Changing a minibinder against a bacterial pyrophosphatase

Our target is a bacterial non-canonical purine NTP pyrophosphatase.

Target sequence: MKSTISYVTGNPGKVWEVSRYIEAQVPDIHIEQANIDLVEPQDLDLKKIALAKATQAWEQIKKPLIVDDAGFFVEKYPNFPGFMSKFISLTIGMEGVMKLVQPGDRAFFRLFMVYMENPETYEFFEGRCDGSIATPTHEAHEGLPYDAIFSPDGSDKTYAEIKQIPGEDAKFAYRLKALQKFINSYKNKKEA

Starting binder: MRVIEFSKEAKKYIKRVARKIFSIFSGGDPDNPELNDAIDFVDEEDADYDDAEEAFELLRKLL

Every structure and binding effect here is inferred by computation, not observed in an experiment.

We begin by changing the binder's Ile21 to Trp and Phe56 to Arg. Ile21 rests against the target's Phe80 and Leu100, and Phe56 against Phe87, Ile88, Thr91 and Ile92. According to the prediction, this makes the binder far worse at holding the target than its parent, the best design so far. No reliable complex emerges. Burying arginine's charge in a greasy patch is probably costly, and tryptophan may crowd its site.

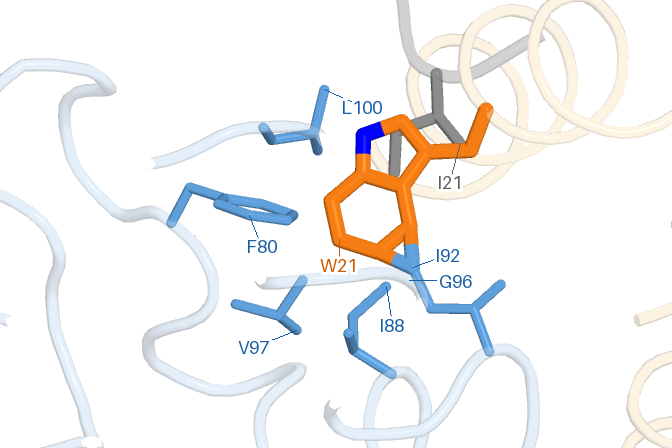
Ile21 to Trp near the target's Phe80 and Leu100, with the old side chain gray, the new one orange and target residues blue. Each close-up shows one of several predicted models, with close polar atoms joined by dashes; only those that persist from model to model count as bonds in the text.

Next come Ile14 to Ala and Leu35 to Ile. Ile14 touches the target's Phe83 and Met84, while Leu35 has no consistent partner there. With these changes, the modelled binder holds less firmly. Its placement becomes uncertain, perhaps because alanine leaves a gap in the nonpolar packing.

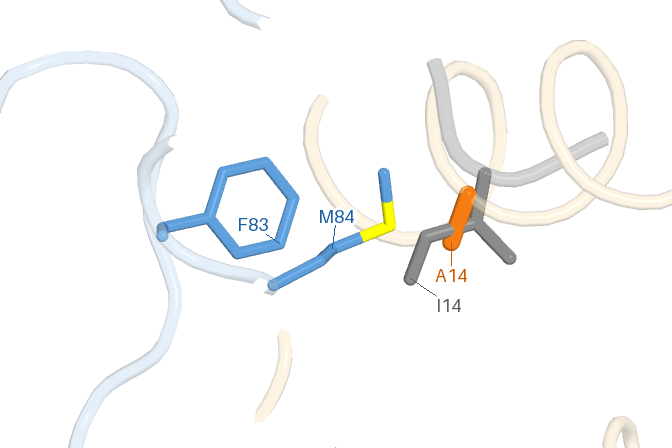
Ile14 to Ala, beside the target's Phe83 and Met84.

Now take Ile4 to Asn and Lys20 to Leu, replacing residues that lie against the target's Gln42 and Tyr77, respectively. For this variant, binding is expected to fall sharply relative to the parent. There is no dependable structure to inspect, but asparagine generally suits strands less than isoleucine does, and it could unsettle the binder strand that pairs with the target.

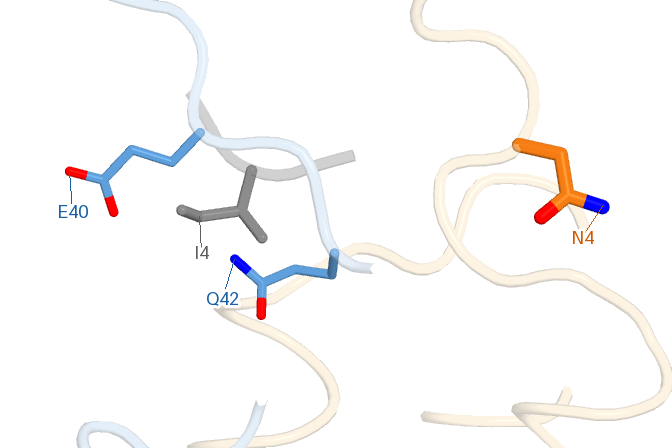
Ile4 to Asn, overlaid on the parent's pose, with the target's Glu40 and Gln42.

We turn to Phe25 to Asp and Phe56 to Thr. Both rings touch the target's Ile92, and Phe25 also meets Gly96, Lys99 and Leu100. The prediction is a binder much worse at holding on. It finds no convincing position, plausibly because two small polar side chains cannot cover the surface those rings did.

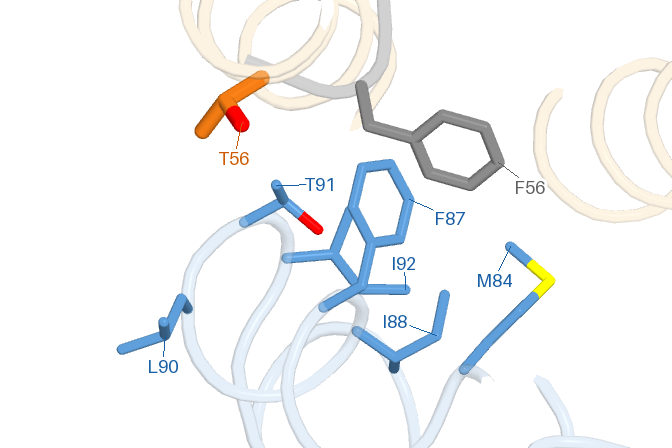
Phe56 to Thr, overlaid on the parent's pose, near the target's Phe87, Ile88, Thr91 and Ile92.

Consider Tyr49 to Val and Ala52 to Trp, both at positions touching the target's Phe87. With this pair, the computed grip is about as firm as before, and we keep the parent. Val49 only grazes Phe87, Trp52 lies against it, and the binder's Phe6 gains contact with the target's Phe83. Bulk added at one position may make up for bulk removed at the other.

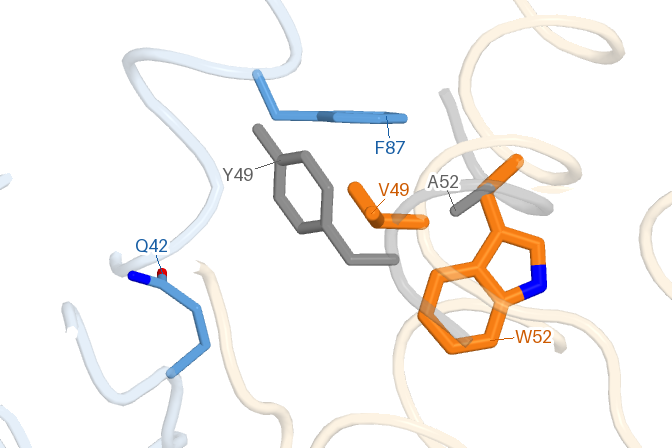
Ala52 to Trp and Tyr49 to Val, with the target's Gln42 and Phe87.

Then we have Glu9 to Arg and Ala10 to Met. Glu9 sits near the target's similarly charged Asp43, and Ala10 touches Phe83. Here binding is expected to drop steeply. The model cannot place the binder with confidence. Reversing the charge looks attractive on paper, but any benefit may be swamped if methionine lacks room.

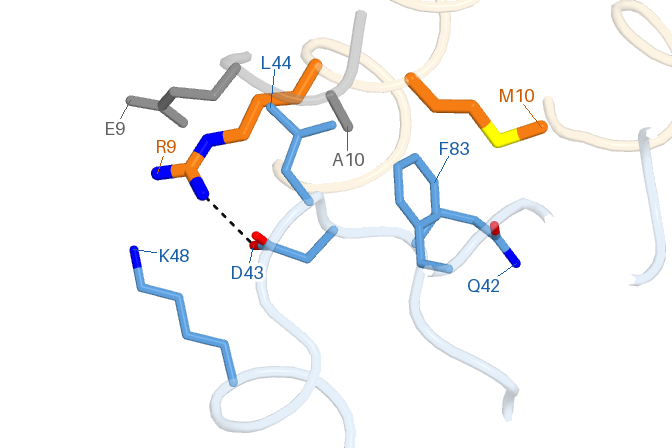
Ala10 to Met and Glu9 to Arg, near the target's Asp43, Leu44 and Phe83.

The next variant combines Tyr49 to Lys with Phe56 to Leu, replacing two rings that contact the target's Phe87. According to the prediction, it is far worse at holding the target. No trustworthy arrangement appears. Leucine is still hydrophobic, so perhaps position 56 needs a ring's size and shape, although Lys49 could also be responsible.

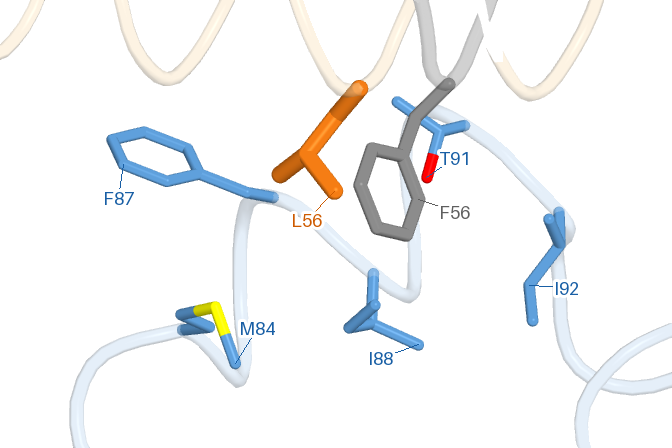
Phe56 to Leu, with the target's Met84, Phe87, Ile88, Thr91 and Ile92.

Now we change Tyr13 to Phe and Ala52 to Gly. Ala52 touches the target's Phe87. Tyr13 nestles among the target's Leu44, Asn79, Phe83 and Met84 and hydrogen-bonds to the backbone of Pro78, Asn79 and Phe80. With these changes, the predicted hold is weaker. The docking is uncertain, but phenylalanine lacks the hydroxyl for those bonds, and glycine may loosen the binder's third helix.

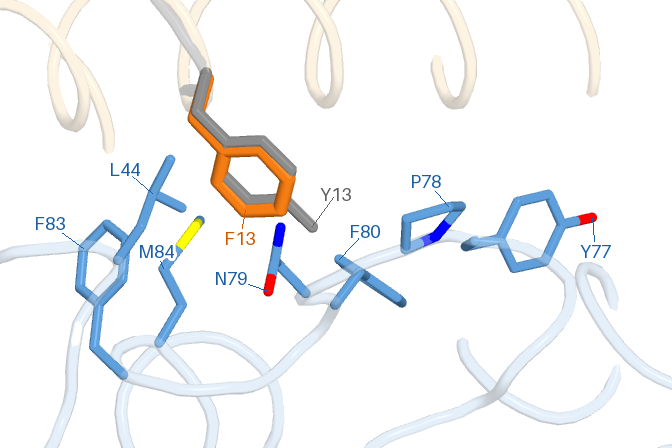
Tyr13 to Phe, beside the target's Pro78, Asn79, Phe80 and Phe83.

Another variant pairs Tyr13 to Asp with Phe25 to Pro, at the site we just visited and at the ring covering the target's Ile92 and Leu100. Binding is expected to decrease greatly. No credible complex forms in the model. Aspartate would bring charge among nonpolar neighbors, and proline is likely to distort the binder's first helix.

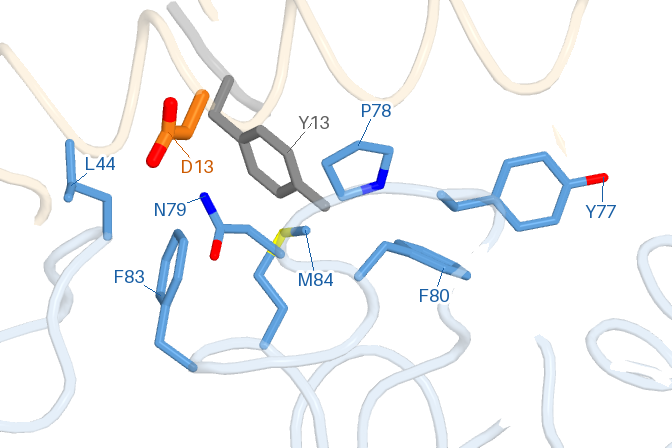
Tyr13 to Asp, with the target's Leu44, Phe80, Phe83 and Met84.

We move to Phe6 to Tyr and Ala52 to Ile, whose original side chains touch the target's Gln42 and Phe87, respectively. The prediction makes this binder better at holding the target, and it becomes the parent. Tyr6 keeps Gln42 and reaches Phe83, Ile52 stays against Phe87, and the binder's Phe56 picks up the target's Met84. Snugger packing is a likely reason, though we cannot divide the credit between the changes.

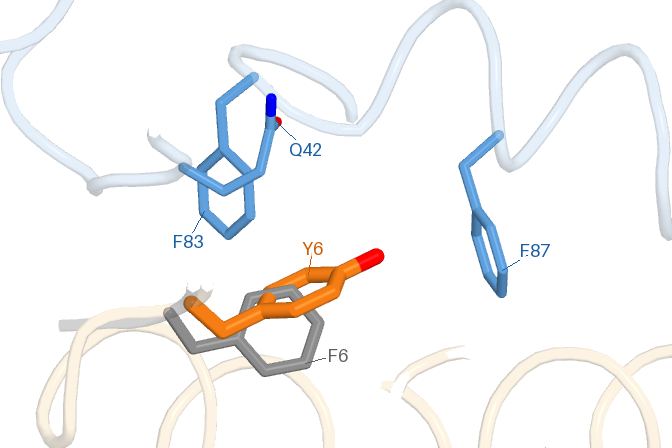
Phe6 to Tyr, with the target's Gln42, Phe83 and Phe87.

On this parent, we try Ala10 to Leu and Ile24 to Phe. Ala10 lies by the target's Phe83, and Ile24 touches Leu100. With both enlarged, the modelled binder holds far less firmly. It has no well-defined placement. As with methionine earlier, position 10 may be overfilled, though the ring at 24 could crowd the interface too.

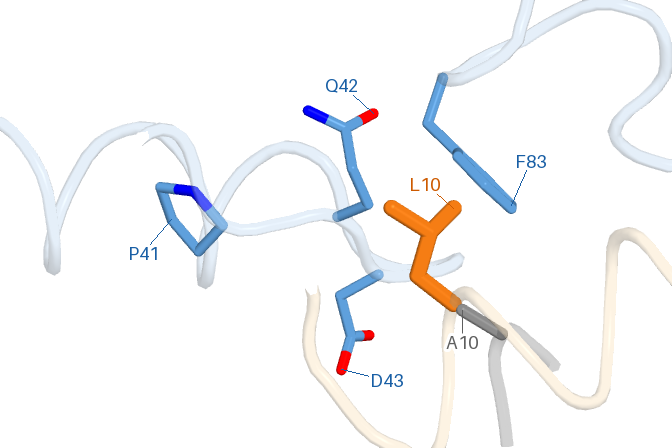
Ala10 to Leu, overlaid on the parent's pose, near the target's Gln42, Asp43 and Phe83.

Next are Val3 to Glu and Leu63 to Gln. Val3 touches the target's Val39 and bonds backbone to backbone with Glu40, while Leu63 meets Glu95, Gly96 and Lys99. Binding is expected to decrease relative to the parent. Glu3 preserves valine's contacts, but Gln63 retains only Lys99. That reduced coverage may explain the decline, as may placing another negative charge near the target's Glu40.

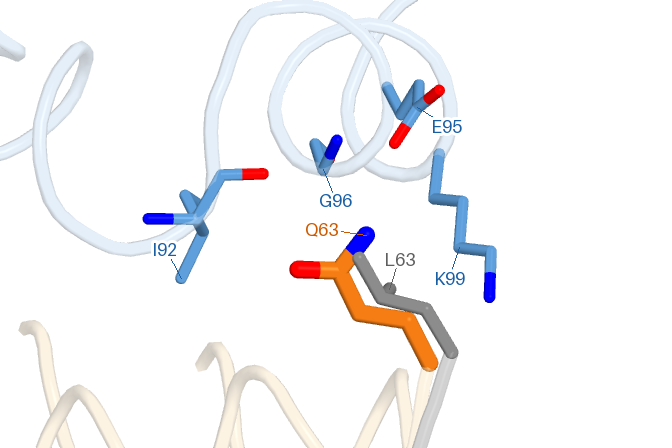
Leu63 to Gln, with the target's Ile92, Glu95, Gly96 and Lys99.

Now take Met1 to Gly and Glu53 to Lys. Met1 just brushes the target's Asp37, and Glu53 lies against Phe87. According to the prediction, this binder is far better at holding the target, so it is our new parent. Both positions keep their partners, and the binder's Arg60 adds a hydrogen bond to the backbone of the target's Ile92. Meanwhile, the binder's Tyr6 loses Phe83, Ser7 its bond to Asp43, and Lys20 its contact with Tyr77. Lysine's positive charge may suit the ring of Phe87, but the contacts do not explain so large a gain.

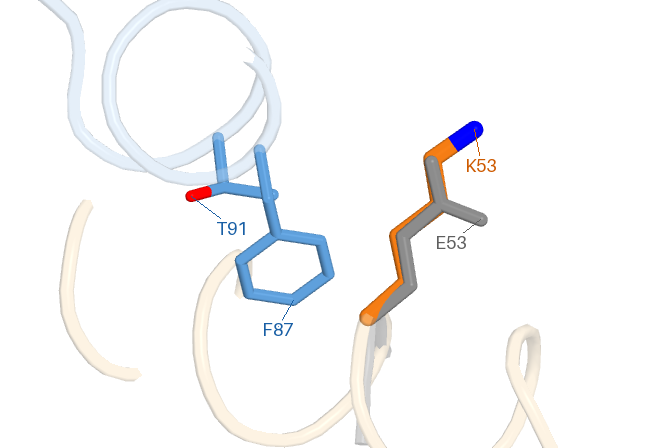
Glu53 to Lys, beside the target's Phe87 and Thr91.

From here we change Tyr6 to Ser and Tyr49 to Glu, replacing rings that touch the target's Gln42 and Phe87, respectively. With this pair, the computed hold is much weaker. Ser6 keeps Gln42, and Glu49 trades Phe87 for Gln42. The binder's Arg60 and Leu63 gain contacts, but Val3 and Glu5 lose the target's Val39, and Val3's backbone bond to Glu40 disappears. The binder seems to shift, partly unzipping the paired strands.

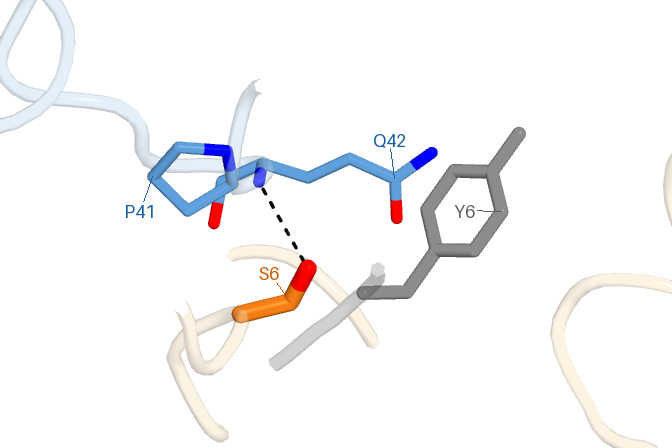
Tyr6 to Ser, with the target's Pro41 and Gln42.

Consider Val3 to Tyr and Ala10 to Tyr. Val3 sits against the target's Val39, and Ala10 only skims Gln42, Asp43 and Phe83. Binding is expected to fall far below the parent's. The complex is again poorly defined. This fits a shortage of space at position 10, though Tyr3 may contribute.

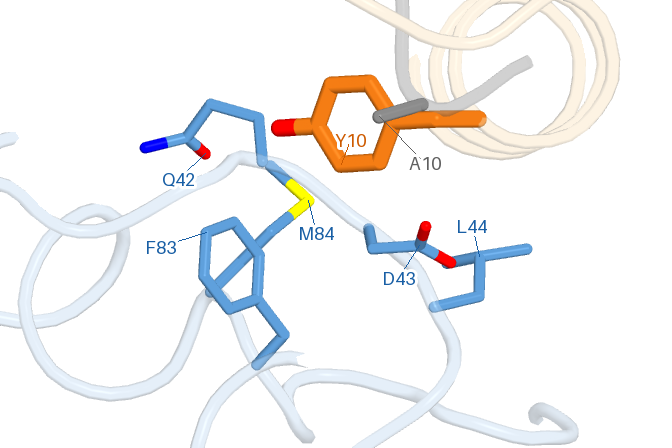
Ala10 to Tyr, near the target's Gln42, Asp43, Leu44 and Phe83.

We come to Tyr13 to Val and Ile14 to Val. Both original residues touch the target's Phe83 and Met84, and Tyr13 also bonds to the backbone from Pro78 to Phe80. The prediction leaves this binder much worse at holding the target. Val14 keeps its partners, but Val13 reaches only Leu44 and Phe83 and makes no such bonds. The binder's Arg60 also loses its bond to Ile92. The missing tyrosine is the likelier cause.

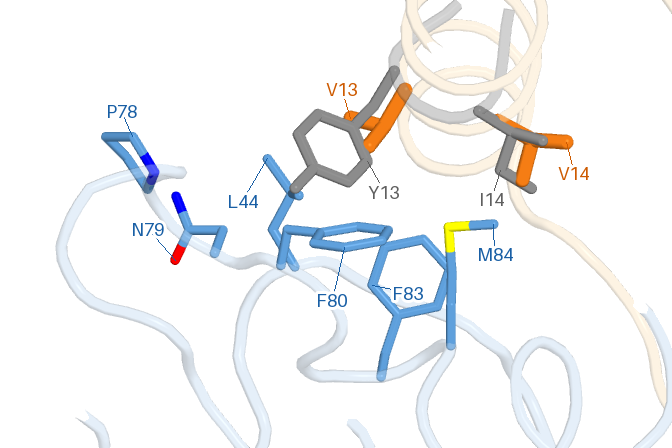
Tyr13 to Val and Ile14 to Val, with the target's Leu44, Asn79, Phe83 and Met84.

The best design overall therefore carries Met1 to Gly, Phe6 to Tyr, Ala52 to Ile and Glu53 to Lys. It is predicted to bind far better than the starting binder, with a confidently modelled interface.

Final binder: GRVIEYSKEAKKYIKRVARKIFSIFSGGDPDNPELNDAIDFVDEEDADYDDIKEAFELLRKLL

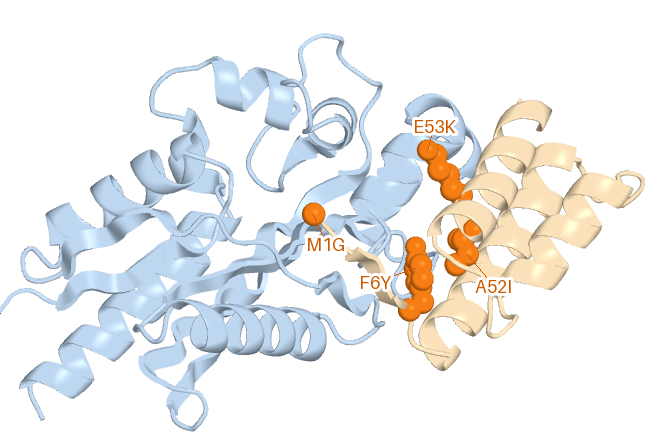
The final complex, with the target pale blue, the binder pale orange and side chains that differ from the start as orange spheres.

So what does this target want? Our changes all come in pairs, so each preference is an inference. The predictions favor a binder strand, positions 3 to 6, paired with the target's Val39 to Gln42, with nonpolar side chains at 3 and 4 and a ring at 6. On the binder's first helix, they favor tyrosine at 13, supplying both packing and hydrogen bonds, isoleucine at 14, 21 and 24, and phenylalanine at 25.

Around the target's Phe87 and Ile92, they favor the binder's Tyr49, Ile52, Lys53 and especially Phe56, with Arg60 bonding to the target's backbone and Leu63 covering Glu95 and Gly96. They argue against anything bulky at position 10, against charge at 49, against glycine or proline in the contacting helices, and against giving up the rings at 13, 25 and 56.